The target is an RNA-binding protein from a Flavobacteriaceae bacterium, and the sequence used may be a single domain of it. The site lies mainly on strands carrying Lys29, Lys46, Phe48, Leu55, Asp57, Glu80 and Ile83, with neighbouring loop and helix residues.

Target sequence: MRADLILWNLRYFKSRTLASQACKNGRIKVLGKSIKPSKEIFIGDKIFINKDQILKDITILKLPKNRIGAKIIDLYRKEEGVINKSNNINIKNISIKRTKGSGRPTKKERREIDKYSVK

Starting nanobody: QVQLVESGGGLVQAGGSLRLSCAVSGRILSSADMGWFRQAPGKEREFVATIAGVWDLELYADSVKGRFTISRDTAKNMVFLQMNSLKIEDTALYYCAVARIPGFRRAIRPESMDYWGQGTQVTVSS

Predicted structure:
Amino acid sequence: MRADLILWNLRYFKSRTLASQACKNGRIKVLGKSIKPSKEIFIGDKIFINKDQILKDITILKLPKNRIGAKIIDLYRKEEGVINKSNNINIKNISIKRTKGSGRPTKKERREIDKYSVK
Amino acid sequence: QVQLVESGGGLVQAGGSLRLSCAVSGRILSSADMGWFRQAPGKEREFVATIAGVWDLELYADSVKGRFTISRDTAKNMVFLQMNSLKIEDTALYYCAVARIPGFRRAIRPESMDYWGQGTQVTVSS
């Protein structure tokens, strides 16, 4: 599936044209390289997205053949990490350990993990 | 085969400075995450600083922010840690590490690292 289409379908951009432009501007990377809007994306691929000073890395779980509703979007991708450069928020005590029997981070742990400090 | 060799550790007085170096032999992608972790006796290995290779982001543990500076020389395949204003609690075995699969959350987790050096001892005395 084309990168610009998948980014549109996953609601990262308000239009496919904006998703295509983000690819052309080097705001979308796979394996450390900027990609063309037409780059084929597969299940399991990691995509790095730079939008509005918010940096995200995501993993594709399922190929979205249409624009996915916000309530079910987590079935199609996992947001692995988020960095907000504009807030300049320092991450404190990032020694995050999962509790016994937890395979999924809590809401608090996700928020703390997602707030990394950047240079 | 990827190998990591740390150097620059030693004994230093509190308030002093040290510069750690890590030479990386073998092939790694420029997008790989590379950084430093440390382990004091009787404690778990903890994150210190990492360069996230996608966009070259410098990530720091809160305990070292403002005192330590991570950098790399991609031409020489080296990563460095400049440690200033050292404290007794900075005493630890310092490890260089590389994660082949980049990720902002993965870059600060020891369990995400694929390659480790043998470590270099840093001892801070009063």

All structures and binding outcomes here are computed predictions, with no measured affinity behind them. Numbering runs sequentially along each chain, without an antibody scheme. Every replacement is in the nanobody and is made on the parent sequence, meaning the best design so far.

## Variant 1: A52I

Ala52, in CDR2, has no steady contact with the target. With isoleucine there, the design ranks far lower and cannot be placed reliably. The larger side chain may disturb the loop, but the contacts offer no explanation.

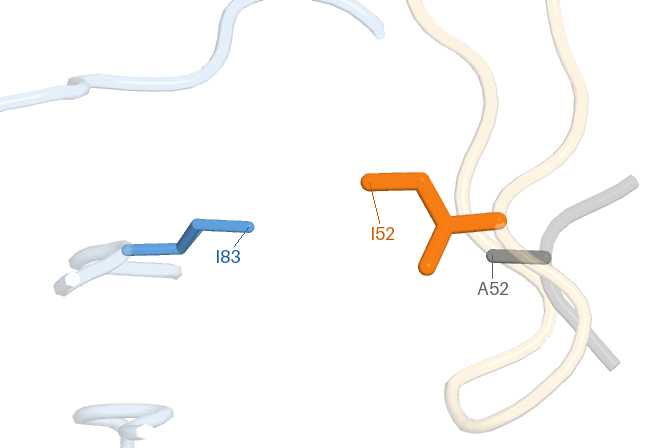
A52I near target Ile83, with the old side chain gray, the new one orange and target residues blue. Here and below, any dashes link polar atoms that lie close in one sampled model; some don't hold up in repeat predictions, and the text doesn't count them.

## Variant 2: R105N

Arg105, in CDR3, packs against target Ile113 and Tyr116 and lies close to the like charge of target Arg98. Predicted binding is improved, and this becomes the parent sequence. The nanobody shifts, and Asn105 hydrogen-bonds to the backbone of target Glu80. Trading charge repulsion for a hydrogen bond probably accounts for the gain.

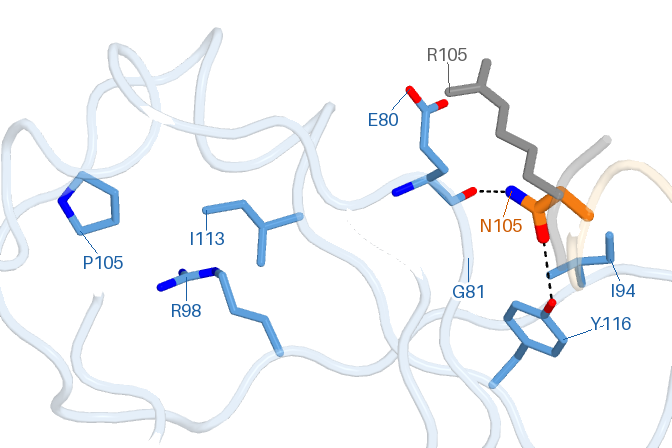
R105N with target Glu80, Arg98, Ile113 and Tyr116.

## Variant 3: F104Q/I108V

In CDR3, Phe104 rests against target Phe48, Leu55, Lys56, Asp57, Gly81 and Ile83, and its backbone hydrogen-bonds to Asp57. Ile108 touches target Ile91. The modelled interaction gets much weaker, leaving no dependable binding geometry. Polar glutamine is probably a poor substitute for the well-surrounded ring, although valine may contribute.

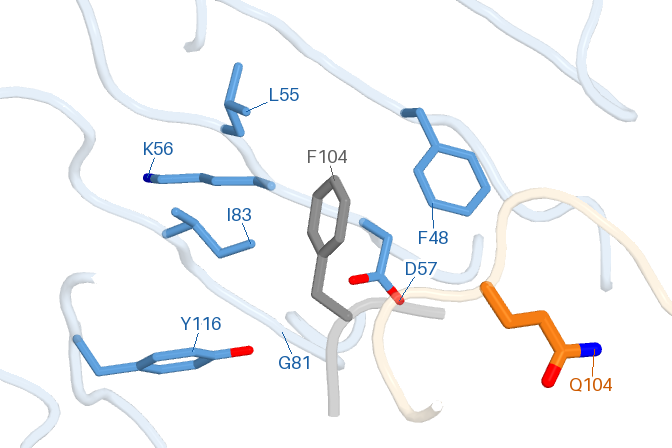
F104Q overlaid on the parent pose, with target Phe48, Leu55, Asp57 and Ile83.

## Variant 4: N105S

Asn105 holds the hydrogen bond to the target Glu80 backbone. The serine variant ranks lower. It keeps that bond, but the pose moves, separating Phe104 from target Gly81 and Ile108 from target Ile91. The shorter side chain may reach its partner only at the expense of nearby packing.

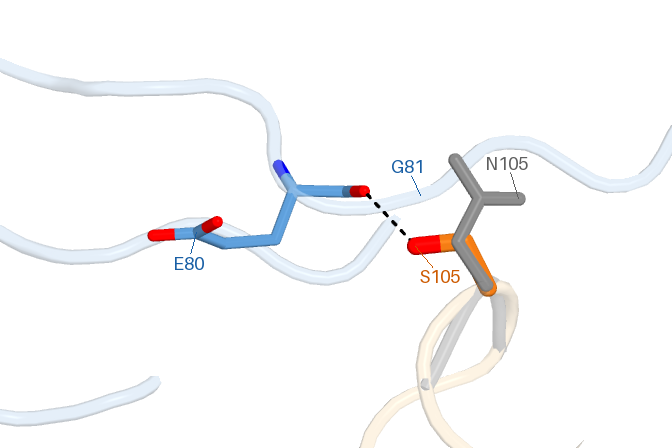
N105S with target Glu80 and Gly81, the parent overlaid on the new pose.

## Variant 5: W55F

Trp55, in CDR2, lies against target Arg27, Lys29, Phe48, Ile49, Asn50 and Leu55. The replacement is predicted to be very harmful, and no trustworthy pose emerges. In this parent sequence, the smaller ring may cover too little of the patch to anchor the loop.

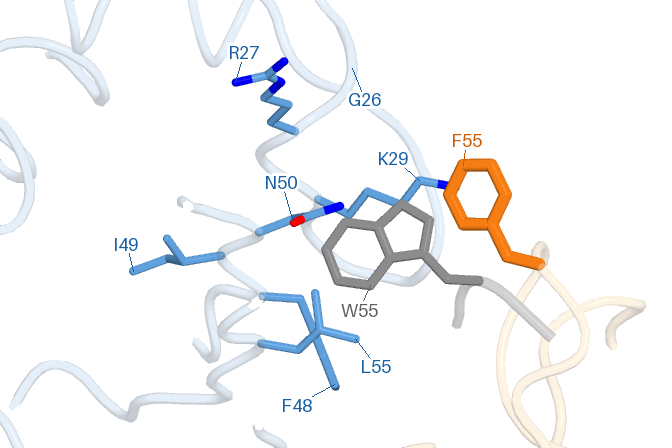
W55F overlaid on the parent pose, with target Arg27, Lys29, Phe48 and Leu55.

## Variant 6: S31A/V54T/P102G

Ser31 in CDR1 grazes target Leu31 and Gly32, while Val54 in CDR2 and Pro102 in CDR3 both contact target Phe48. Predicted binding is sharply reduced, and placement becomes uncertain. Threonine adds polarity and glycine removes a rigid ring, so poorer cover of Phe48 is a plausible cause.

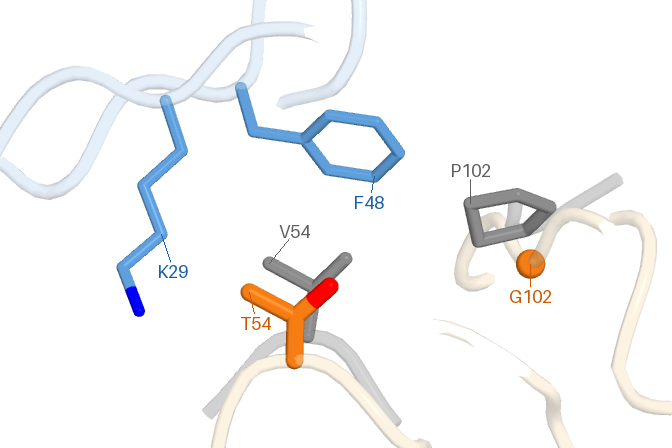
V54T and P102G overlaid on the parent pose, with target Lys29 and Phe48.

## Variant 7: L57I/F104M/N105H

Leu57 in CDR2 touches target Leu55, Phe104 occupies its site between target Phe48 and Ile83, and Asn105 bonds to target Glu80. This combination ranks far lower, without a credible pose. Methionine is hydrophobic but lacks a flat ring, which may matter, though the three effects cannot be separated.

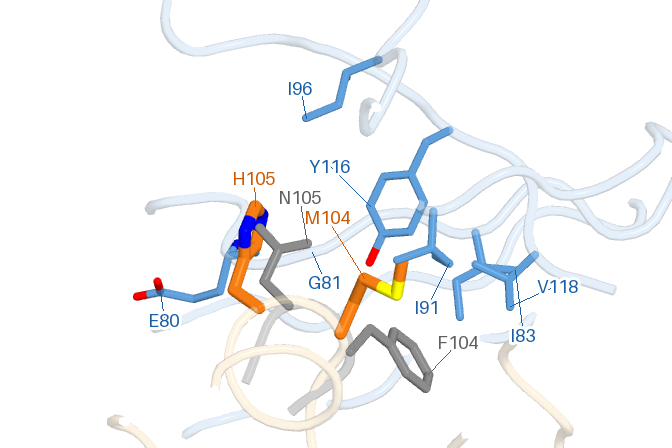
F104M and N105H overlaid on the parent pose, with target Glu80, Gly81 and Ile83.

## Variant 8: I101V/G103S

In CDR3, Ile101 makes no lasting contact, and Gly103 brushes target Lys46, Phe48 and Asp57. The modelled interaction gets weaker. Yet Val101 now packs against target Lys46, Ser103 hydrogen-bonds to target Asp57, and Leu57 and Asn105 gain packing with target Ile83 and Glu80, respectively. These contacts do not explain the decline; the loop may need glycine's backbone freedom.

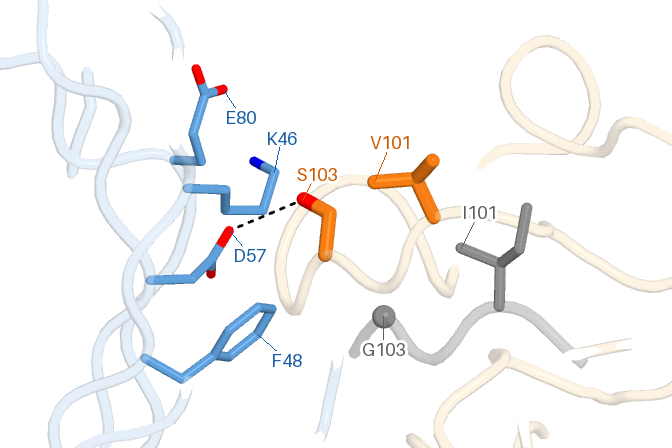
I101V and G103S with target Lys46, Phe48, Asp57 and Glu80.

## Variant 9: P102L/I108Y

Pro102 sits against target Phe48, and Ile108 against target Ile91. The pair is predicted to be strongly harmful, with no reliable arrangement of the complex. Losing proline's constraint or accommodating a bulky tyrosine could each reshape CDR3.

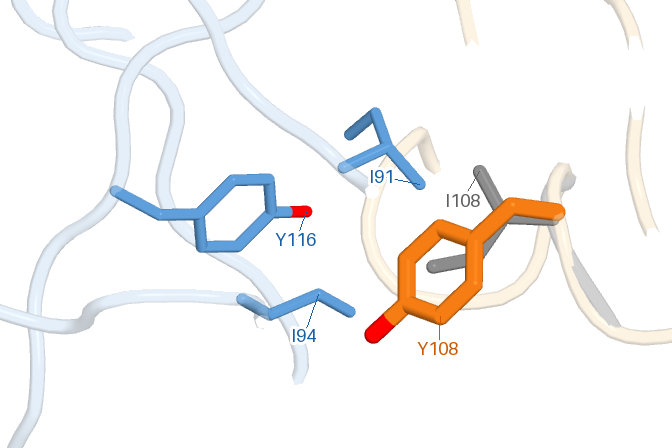
I108Y overlaid on the parent pose, with target Ile91, Ile94 and Tyr116.

## Variant 10: W55F/E58P/I108T

Trp55 covers the target patch around Lys29 and Phe48, Glu58 in CDR2 skims target Val118 and Lys119, and Ile108 contacts target Ile91. The variant ranks higher and becomes the parent sequence.

In a shifted pose, Phe55 keeps all of tryptophan's partners, while Thr108 has no steady contact. The backbones of Pro58 and Pro102 hydrogen-bond to target Asn88 and Lys46, respectively, and Leu57 and Leu59 reach target Ile83. Since W55F alone ranked far lower, the accompanying replacements probably allow a pose that suits the smaller ring.

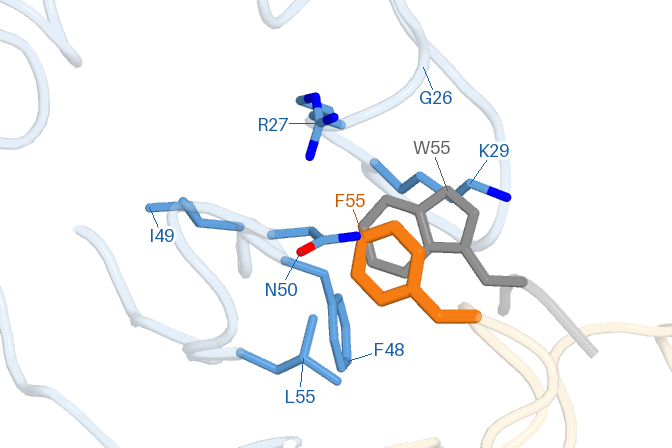
W55F with target Arg27, Lys29, Phe48 and Leu55.

## Variant 11: A52I/M113Y

Neither Ala52 nor Met113, in CDR3, steadily touches the target. Predicted binding is greatly reduced. The new side chains make no lasting contact either, but the nanobody moves and Phe55 loses target Arg27. The added bulk may act indirectly through loop shape.

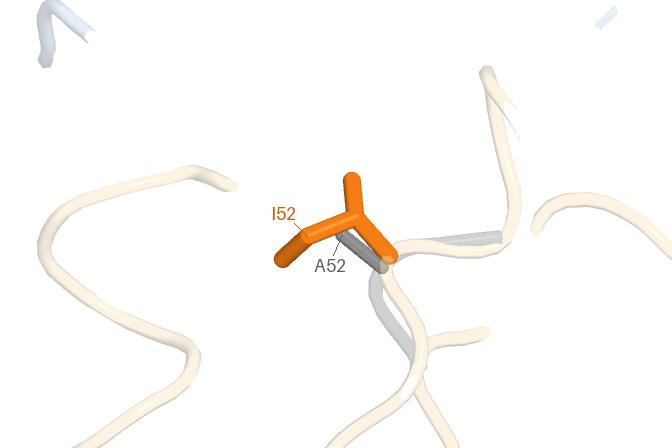
A52I with the parent overlaid on the new pose and no target residue near enough to draw.

## Variant 12: F55W/R106D

Phe55 spans its patch, including target Ile49, whereas Arg106 in CDR3 has no regular partner. Together the replacements rank far lower. Asp106 forms a salt bridge with target Lys46, but the pose changes: Trp55 misses target Ile49, Leu57 leaves target Leu55, and Leu59 leaves target Ile83. The lost hydrophobic packing seems to outweigh the new charge pair.

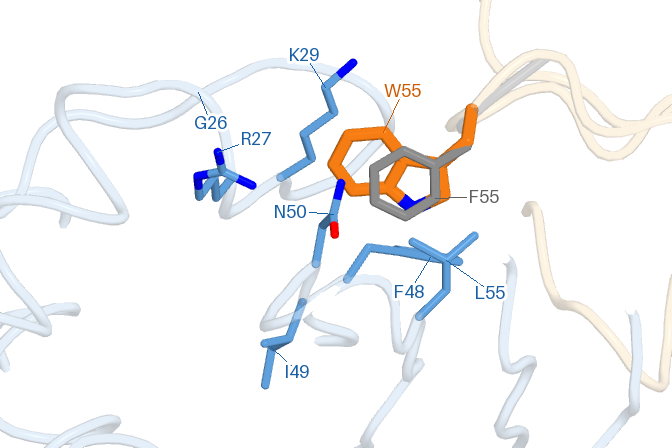
F55W with target Lys29, Phe48, Ile49 and Leu55, the parent overlaid on the new pose.

## Variant 13: S31D/G103R

Ser31 lightly touches target Gly32, and Gly103 just reaches target Lys46, Phe48 and Asp57. The modelled interaction becomes far weaker. Asp31 hydrogen-bonds to the target Gly32 backbone. Arg103 forms a salt bridge with target Asp57 and a hydrogen bond to target Thr59, but presses against the positive target Lys46. As the pose shifts, Pro102 loses its bond to Lys46, and Phe55 loses target Leu55. Crowding and repulsion probably cancel the polar gains.

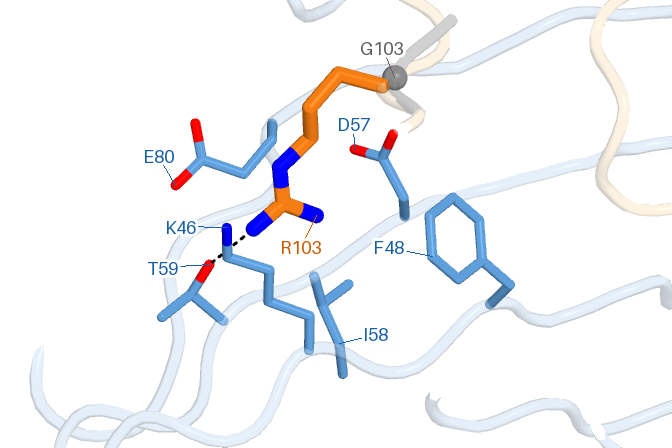
G103R with target Lys46, Asp57, Thr59 and Glu80, the parent overlaid on the new pose.

## Variant 14: A52I/A107L

Ala52 and Ala107, the latter in CDR3, both lack steady target contacts. The pair is predicted to be helpful and is carried into the parent sequence. With the pose adjusted, Leu107 packs against target Ile83, and Ile52 grazes target Leu55 and Ile83. Val54 gives up target Lys29, and Leu57 gives up Ile83. Both earlier A52I variants ranked far lower, suggesting that leucine's hydrophobic contact supplies the benefit or makes isoleucine tolerable, though A107L is not tested alone.

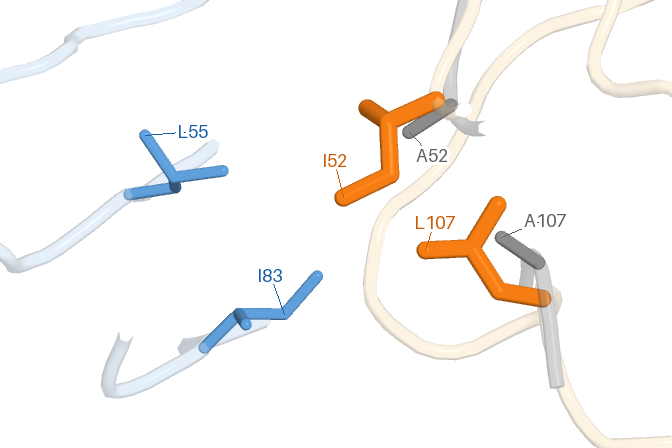
A52I and A107L with target Leu55 and Ile83, the parent overlaid on the new pose.

## Variant 15: S30L/D56S/F104W

Ser30 in CDR1 and Asp56 in CDR2 have no persistent partners, while Phe104 retains its broad contact from target Phe48 to Ile83. Predicted binding is heavily reduced, and the pose is unreliable. Tryptophan may be too large for this site, although the other replacements could alter their loops.

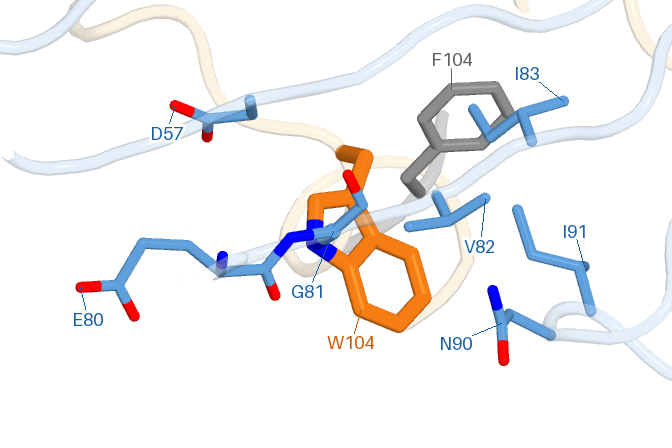
F104W with target Asp57, Glu80, Gly81 and Ile83.

## Variant 16: S30T/L57Y/F104H

Ser30 has no steady contact, Leu57 meets target Leu55, and Phe104 adjoins the same leucine. The design ranks much lower and cannot be positioned with confidence. A more polar ring at 104 and a bulkier one at 57 may both fit this hydrophobic surface poorly.

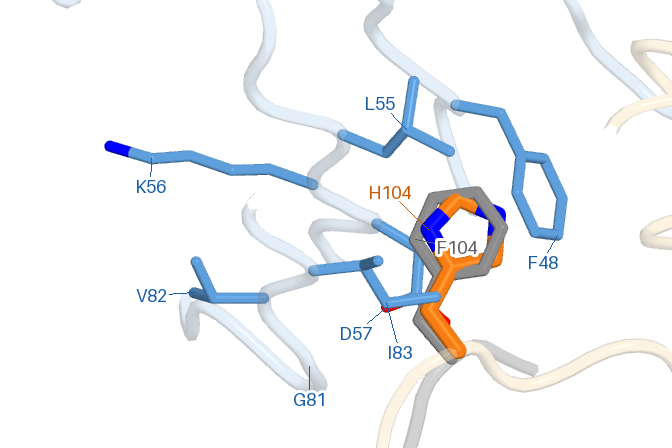
F104H overlaid on the parent pose, with target Phe48, Leu55, Asp57 and Ile83.

## Variant 17: V54W/L57Q/N105K

Val54 contacts target Phe48, Leu57 contacts target Leu55, and Asn105 packs and hydrogen-bonds at target Glu80. The modelled interaction weakens greatly, with no convincing pose. Bulk at 54, polarity at 57 and a restored positive charge at 105 are all possible causes.

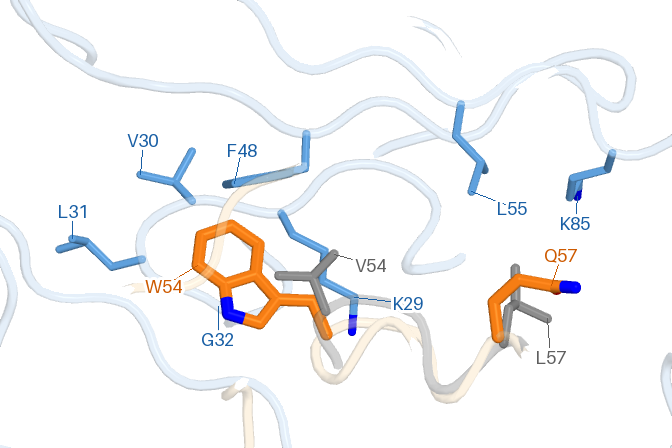
V54W and L57Q overlaid on the parent pose, with target Lys29, Phe48 and Leu55.

## Final design and site preferences

Variant 14 is the overall best, carrying A52I/W55F/E58P/R105N/A107L/I108T relative to the start. It ranks far higher than the starting nanobody, and its predicted interface is moderately confident.

Final sequence: QVQLVESGGGLVQAGGSLRLSCAVSGRILSSADMGWFRQAPGKEREFVATIIGVFDLPLYADSVKGRFTISRDTAKNMVFLQMNSLKIEDTALYYCAVARIPGFNRLTRPESMDYWGQGTQVTVSS

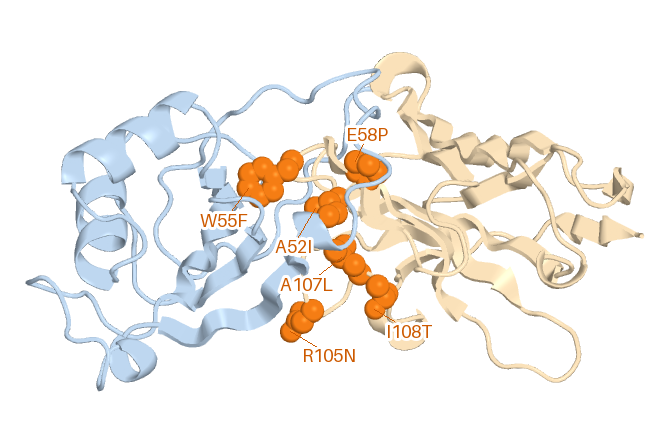
The final complex, with the target pale blue, the nanobody pale orange and side chains differing from the start as orange spheres.

The predictions favor hydrophobic cover of target Phe48, Leu55 and Ile83, built around two nanobody aromatics. Phe104 reaches all three, and every variant replacing it ranks far lower, though always with other changes. Position 55 suits tryptophan in the early sequences and phenylalanine alongside Pro58 and Thr108. Nonpolar Val54 and Pro102 flank target Phe48, Leu57 meets target Leu55, and Leu59 and Leu107 cover target Ile83.

For polar contacts, the models favor neutral asparagine at 105, bonded to the target Glu80 backbone, and backbone hydrogen bonds from Pro102 and Phe104 to target Lys46 and Asp57. Glycine appears best kept at 103. They disfavor positive side chains beside target Arg98 or Lys46, added bulk at 52 without Leu107, and new salt bridges or hydrogen bonds that come at the cost of hydrophobic packing.